# Fitting a nanobody to a Nitrososphaera response regulator

How does a binder cover a greasy patch bordered by negative charge? Here, methionine, isoleucine, leucine and phenylalanine side chains lie beside glutamates and an aspartate, which are costly to pull away from water. The target is a Nitrososphaera response regulator with CheY-like receiver, AAA-type ATPase and DNA-binding domains, and the sequence shown may cover just one of them.

Target sequence: MRILVAEDESNILLMYKIFLEGEGHDVITSRDGIECVEQYELWNQKNLPFDVVMMDYRMPKMDGRDAAKRILAIHPGQTIVMITAYSKELEGLFSGIEEIQVLQKPFELDSLLELLKSVYERKRSQPTSSLT

Starting nanobody: QVQLVESGGGLVQAGDSLRLACAASGITSRLFSMGWFRQAPGKEREYIARIIVYVNFQYYADSVKGRYTISRDNAKNTAYLQMNSLKPEDTANYYCAAAKLVSFEPKESAFNYWGQGTQVTVSS

The predicted pose of the binder on its target:
């Protein structure tokens, strides 16, 4: 799959890139929410859309909530994996938004892979979707 | 079932070097990191070092920086702790730990699996 990853900590971002590329994915990286939205727009204009946008909830300049809102305004059906620590203030924040799937920290790498596999299989099994 | 087996402990003199190994077996899912802790008699277990599997990043407690080196062999799921310039205060039971959880925090709760420990004794 084509994956856009947004993470402000360079070591963590590099870990995601190496891991996901090792699993056979194409990975584009960004270091904050603004860069994430800019990369999203750029690649959509090139007709190379992302299958998944992975983002940390807390990022500088623009957090994952605001970045997700902008992305869904551009493409309402975009699958987003939101990576967040547990907080009472965030409890249920993304409830009812089917496009946003929450991955709670700390998590196992295999949980990320299972989530990505379920996203891929769901997209292949949707019978009436227009594909670009 | 994940099992961690430490080896290489023993009795050495101050100034000596020692290399510990931790072999991981029974792994049914990916490890994120491997690390070392130690517990001196009458003291709390102390974080020593960690290596992140996929990016080969090493983290060290201040008490051992410059003297200890963590490394690993990906093919064998084995981590090594090279301990140089050993001091009597390094005497402890050394525990290997491994984590599946993506966490960079230097604490016991970040690790899923533990070895039984190997004793290192440094005489003066």
């Amino acid at each position: 799959m084509r994956i856009l990853v947004a993470e402000d900590e360079s070591n963590i971002l590099l870990m995601y890139k190496i891991f996901l590329e090792g699993e056979g994915h194409d990975v584009i990286t960004s270091r904050d929410g603004i860069e994430c939205v800019e990369q999203y727009e750029l690649w959509n204009q090139k007709n190379l859309p992302f299958d998944v946008v992975m983002m940390d909830y807390r990022m500088p300049k623009m957090d994952g909530r605001d970045a997700a809102k902008r992305i869904l305004a551009i493409h309402p059906g975009q699958t987003i994996v939101m990576i967040t620590a547990y907080s009472k203030e965030l409890e249920g924040l993304f409830s009812g938004i089917e496009e946003i799937q929450v991955l709670q920290k700390p998590f196992e790498l295999d949980s990320l892979l299972e989530l990505l596999k379920s996203v891929y299989e769901r997209k292949r099994s949707q019978p009436t979707s227009s594909l670009t | 079932q994940v099992q961690l087996v430490e080896s290489g402990g023993g009795l050495v003199q101050a100034g000596d070097s020692l290399r510990l190994a931790c072999a991981a077996s029974g792994i049914t899912s990916r490890l994120f990191s491997m690390g070392w802790f130690r517990q001196a008699p009458g003291k709390e277990r102390e974080y020593i070092a960690r290596i992140i599997v996929y990016v080969n990043f090493q983290y060290y407690a201040d008490s051992v920086k410059g003297r200890y080196t963590i490394s690993r062999d990906n093919a064998k799921n084995t981590a090594y702790l090279q301990m140089n310039s050993l001091k009597p205060e390094d005497t402890a039971n050394y525990y290997c730990a491994a984590a599946k959880l993506v966490s960079f925090e230097p604490k016991e709760s970040a690790f899923n699996y533990w070895g039984q420990g190997t004793q290192v004794t440094v005489s003066s």

All structures and effects on binding here are a model's educated guesses, and none is measured. Numbering runs sequentially along each chain, not by an antibody scheme. Each trial makes one replacement in the running best, initially the starting nanobody.

## Trial 1: F to L at position 57

The binder's F57, in CDR2, rests against target L14. Basically, leucine pushes predicted binding nowhere, and phenylalanine stays. L57 touches target N11 instead, apparently an even trade.

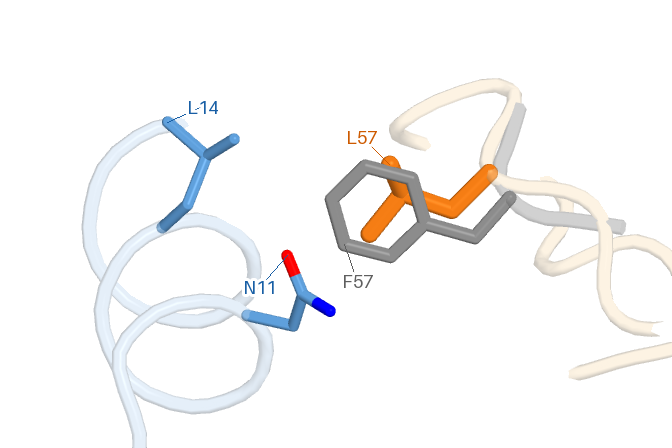
F to L at position 57, with the old side chain gray, the new one orange, and target N11 and L14 blue. These views use one predicted model apiece and draw its polar contacts as dashes; the text counts only contacts that most of the models share.

## Trial 2: S to I at position 103

The binder's S103, in CDR3, has no steady contact with the target. In the isoleucine variant, the predicted bond with the target is far weaker than in the running best. No reliable binding position emerges, so serine stays. A bulky, branched side chain may disturb the loop, but the contacts offer no explanation.

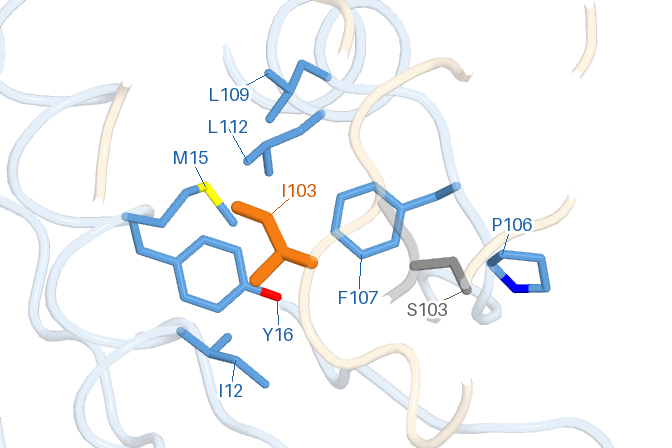
S to I at position 103, laid onto the earlier pose near target I12, M15, Y16 and F107.

## Trial 3: F to Y at position 32

In CDR1, the binder's F32 lies against target M15 and L109. In silico, the tyrosine variant's affinity declines relative to the running best, and the replacement is dropped. Y32 keeps M15 but loses L109, perhaps because its hydroxyl sits poorly among nonpolar neighbors.

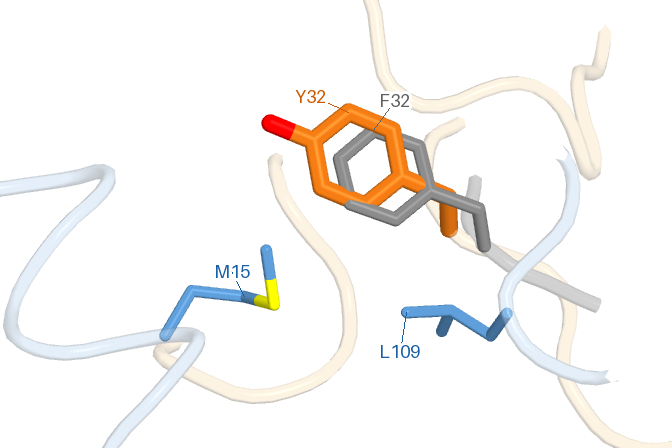
F to Y at position 32, beside target M15 and L109.

## Trial 4: F to G at position 32

Glycine removes the same ring from target M15 and L109 altogether. This pushes predicted binding sharply downward, and F32 stays. The nanobody can no longer be placed with confidence, suggesting that the ring's bulk supports the interface or the loop's shape.

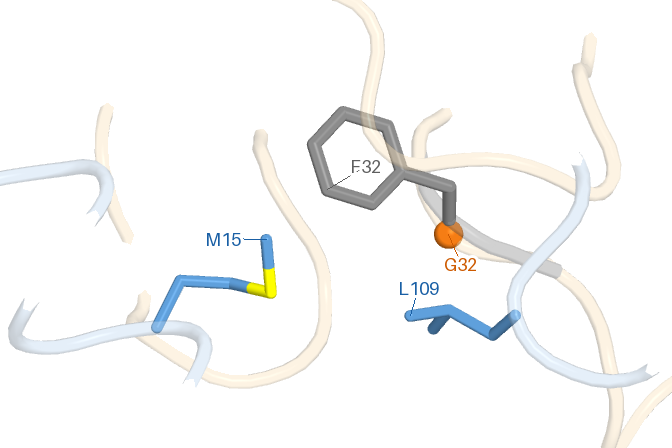
F to G at position 32, laid onto the earlier pose beside target M15 and L109.

## Trial 5: F to L at position 104

The binder's F104, in CDR3, touches target I12. In the leucine variant, the modelled bond with the target is stronger, and this becomes the running best.

L104 still meets I12, while contacts shift elsewhere. Binder F32 reaches target I12, binder I52 reaches target M15, and binder K100 gains a backbone hydrogen bond with target L109. Binder R30 loses its backbone hydrogen bond to target D110, and binder Y54 leaves L109. The smaller side chain probably lets the loops settle more snugly.

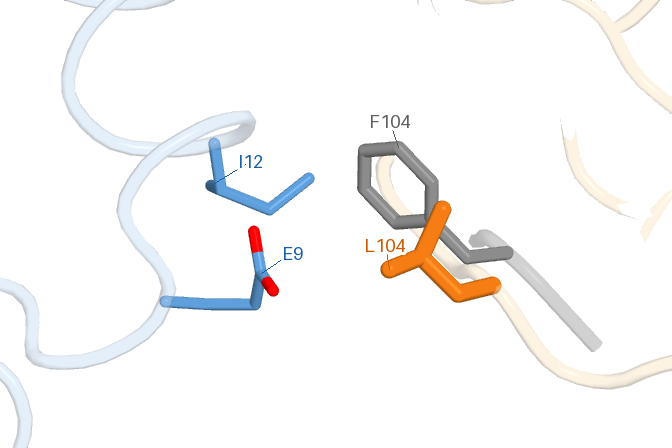
F to L at position 104, beside target E9 and I12.

## Trial 6: F to Y at position 32, alongside L104

The binder's F32 now touches target I12 and M15. In silico, the tyrosine variant's affinity falls far below that of the running best, so F32 remains. Y32 holds only M15. In both backgrounds the added hydroxyl costs a hydrophobic contact, which suggests a close, nonpolar fit.

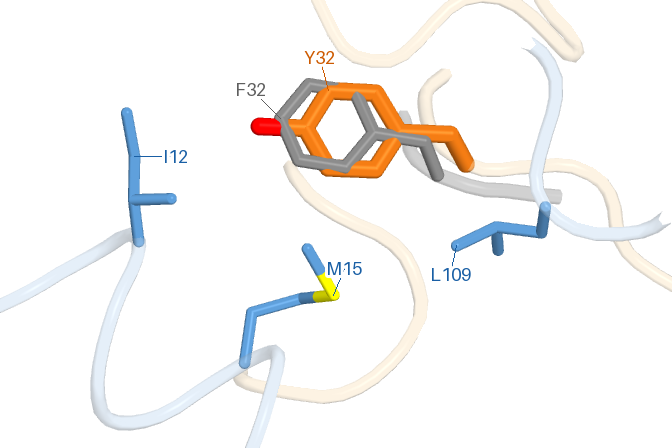
F to Y at position 32, among target I12, M15 and L109.

## Trial 7: V to T at position 102

In CDR3, the binder's V102 nestles among target M15, F107 and L109, and its backbone hydrogen-bonds to that of F107. Basically, threonine pushes predicted binding steeply downward, and valine stays. The model finds no dependable arrangement for the pair. Threonine nearly matches valine's shape, so burying a hydroxyl is the likely cost.

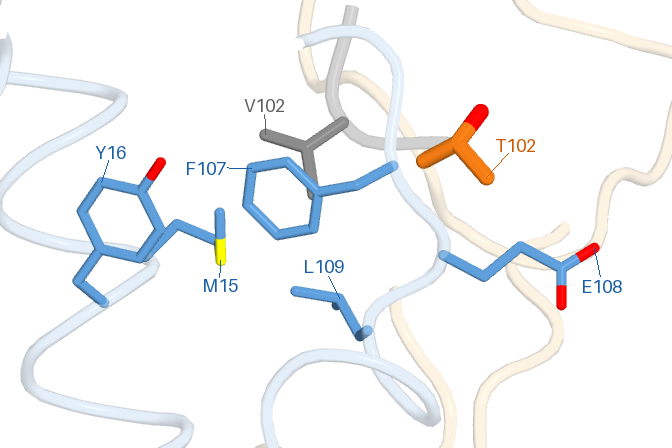
V to T at position 102, near target M15, F107 and L109.

## Trial 8: Y to F at position 59

The binder's Y59, in CDR2, only grazes target E9 and N11. In the phenylalanine variant, the predicted bond is far weaker than in the running best, so tyrosine stays. The binding position becomes uncertain. The missing hydroxyl may serve those polar neighbors, though such light contact hardly explains so large a loss.

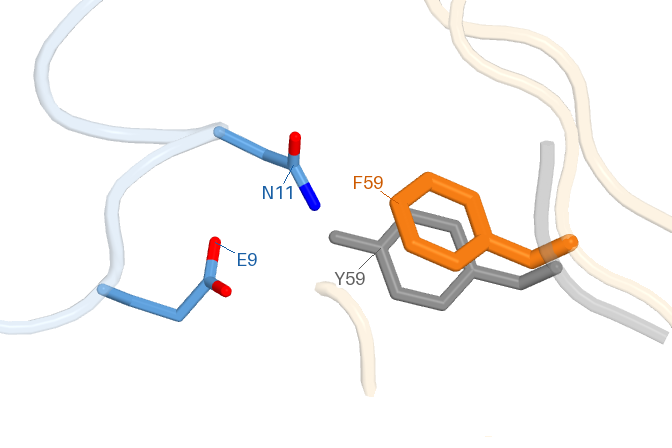
Y to F at position 59, beside target E9 and N11.

## Trial 9: F to Y at position 57

The binder's F57 now leans on target N11. In silico, the tyrosine variant's affinity is on par with the running best, which is unchanged. Y57 also touches N11, and its hydroxyl seems to add nothing useful.

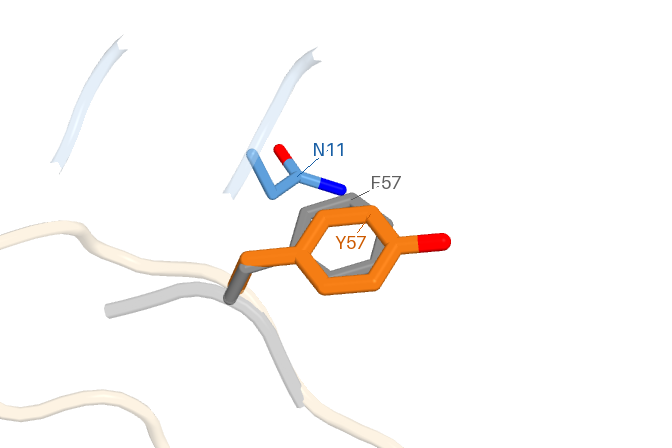
F to Y at position 57, beside target N11.

## Trial 10: K to H at position 100

In CDR3, the binder's K100 lies along target E108, shares a backbone hydrogen bond with L109 and forms a salt bridge with D110. Histidine pushes predicted binding downward, so lysine stays.

H100 keeps only E108. Binder L101 and N112 lose target E108, and binder R30 loses its packing against D110, although binder Y54 and V55 gain target L109 and I18, respectively. Shorter and mostly neutral, histidine probably suits this acidic edge less well.

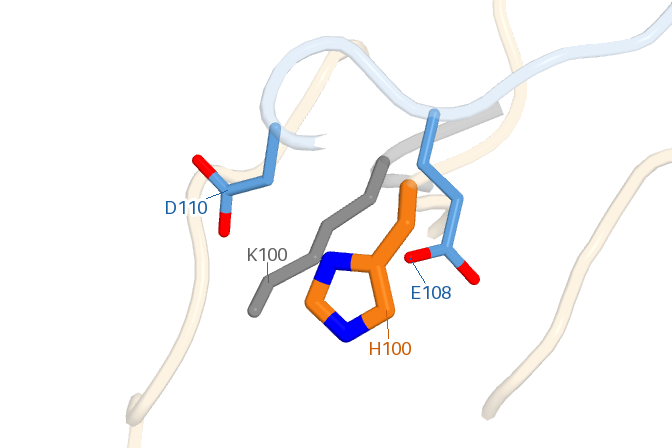
K to H at position 100, beside target E108 and D110.

## Trial 11: V to I at position 55

The binder's V55, in CDR2, touches target L14. In the isoleucine variant, the computed bond is stronger than in the running best, and the replacement is carried forward. I55 spans target N11 and L14, while binder Y54 regains target L109. The extra carbon plausibly fills space along the target helix.

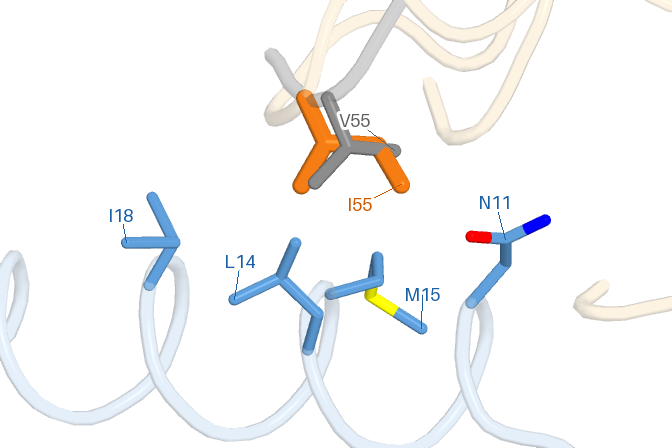
V to I at position 55, along target N11, L14, M15 and I18.

## Trial 12: F to R at position 32

The binder's F32 still sits against target I12 and M15. In silico, the arginine variant's affinity drops steeply relative to the running best, and F32 stays. No convincing complex emerges, probably because a charged group is expensive to bury on this nonpolar surface.

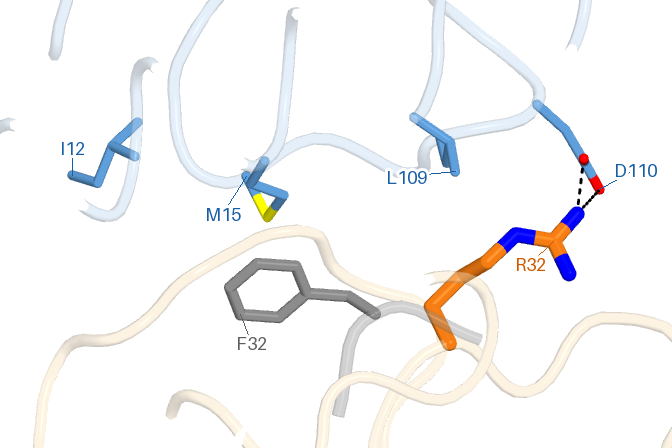
F to R at position 32, near target I12, M15, L109 and D110.

## Trial 13: R to E at position 30

In CDR1, the binder's R30 lies across target F19 and L113 and forms salt bridges with E23 and D110. Basically, glutamate pushes predicted binding downward, so arginine stays. E30 merely touches D110. Losing both the charge pairing and the nonpolar packing likely accounts for the decline.

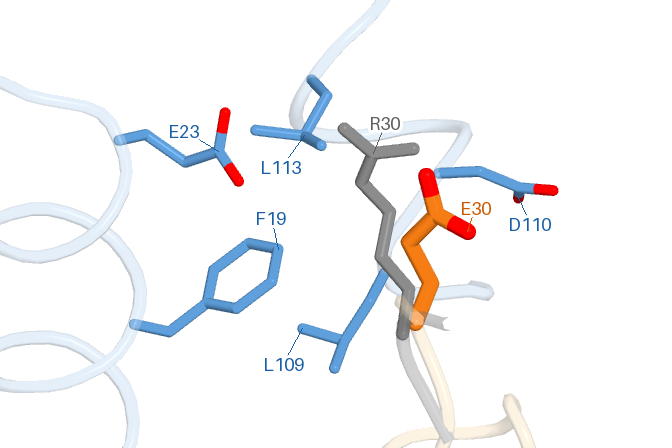
R to E at position 30, near target F19, E23, D110 and L113.

## Trial 14: L to E at position 104

The binder's L104 contacts target E9 and I12. In the glutamate variant, the predicted bond is much weaker than in the running best, and leucine stays. E104 keeps both contacts but brings negative charge close to target E7, D8 and D56, making repulsion the likely cause. Binder Y54 also loses target M15, and binder L101 loses target E108.

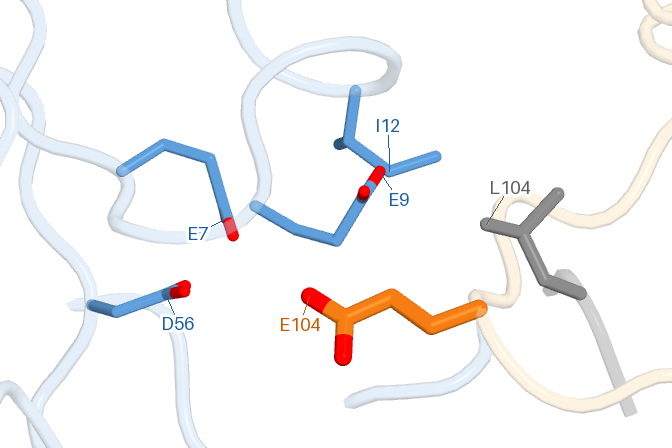
L to E at position 104, near target E7, E9, I12 and D56.

## Trial 15: F to K at position 57

The binder's F57 rests on target N11. In silico, the lysine variant's affinity improves over the running best, and lysine is kept. K57 touches the same residue, so its contacts do not explain the gain. Since uncharged leucine and tyrosine make little difference here, longer-range attraction to the acidic target is a possibility.

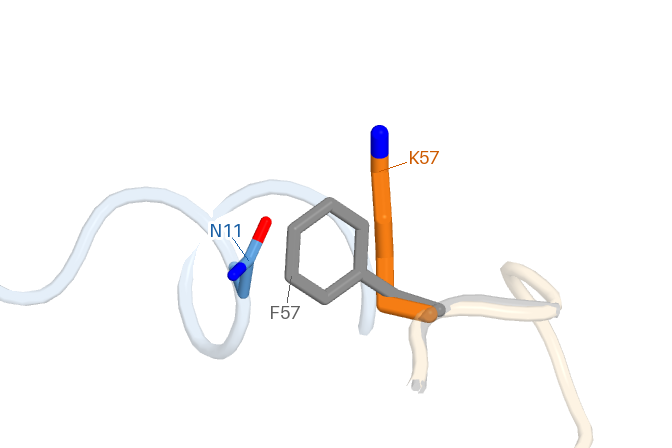
F to K at position 57, beside target N11.

## Trial 16: P to T at position 106

The binder's own P106, in CDR3, makes no lasting contact with the target. Threonine leaves predicted binding about where it is, and proline stays. T106 finds no steady partner either, presumably because it lies outside the interface.

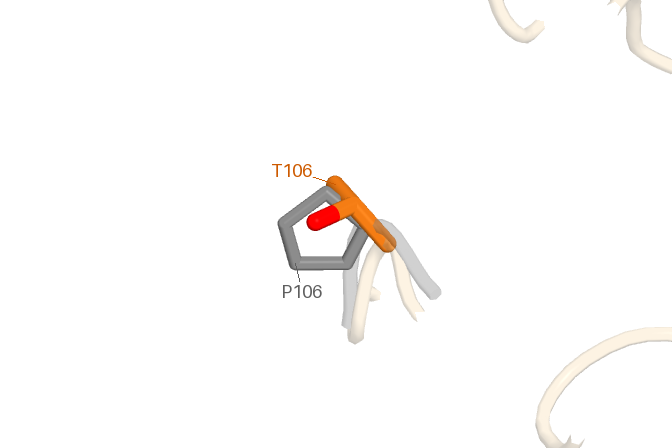
P to T at binder position 106, with no target residue close enough to draw.

## The final design

The overall best carries three replacements: F to L at position 104, V to I at position 55 and F to K at position 57. It is predicted to bind far better than the starting nanobody, through a confidently modelled interface.

Final sequence: QVQLVESGGGLVQAGDSLRLACAASGITSRLFSMGWFRQAPGKEREYIARIIVYINKQYYADSVKGRYTISRDNAKNTAYLQMNSLKPEDTANYYCAAAKLVSLEPKESAFNYWGQGTQVTVSS

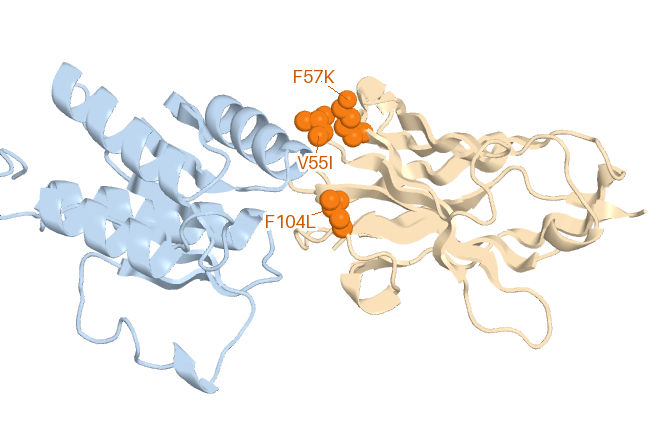
The final complex, with the target pale blue, the binder pale orange and the replaced side chains as orange spheres.

## What this target wants

The predictions favor a closely fitted nonpolar center. Binder F32, I52, Y54, I55, V102 and L104 cover the target surface around I12, M15 and L109. Size appears to matter, with leucine preferred to phenylalanine at 104 and isoleucine to valine at 55. Binder residues 100 to 102 run along a target loop, making backbone hydrogen bonds with target F107 and L109.

Around that center, the predictions favor positive charge on the binder: arginine at 30 for target E23 and D110, and lysine at 100 and 57. They also favor tyrosine at 59, which hydrogen-bonds to target N11 in the final model.

They argue against hydroxyls at 32 or 102, glycine or arginine at 32, isoleucine at 103, and negative charge at 30 or 104, where the target's own acids lie close by.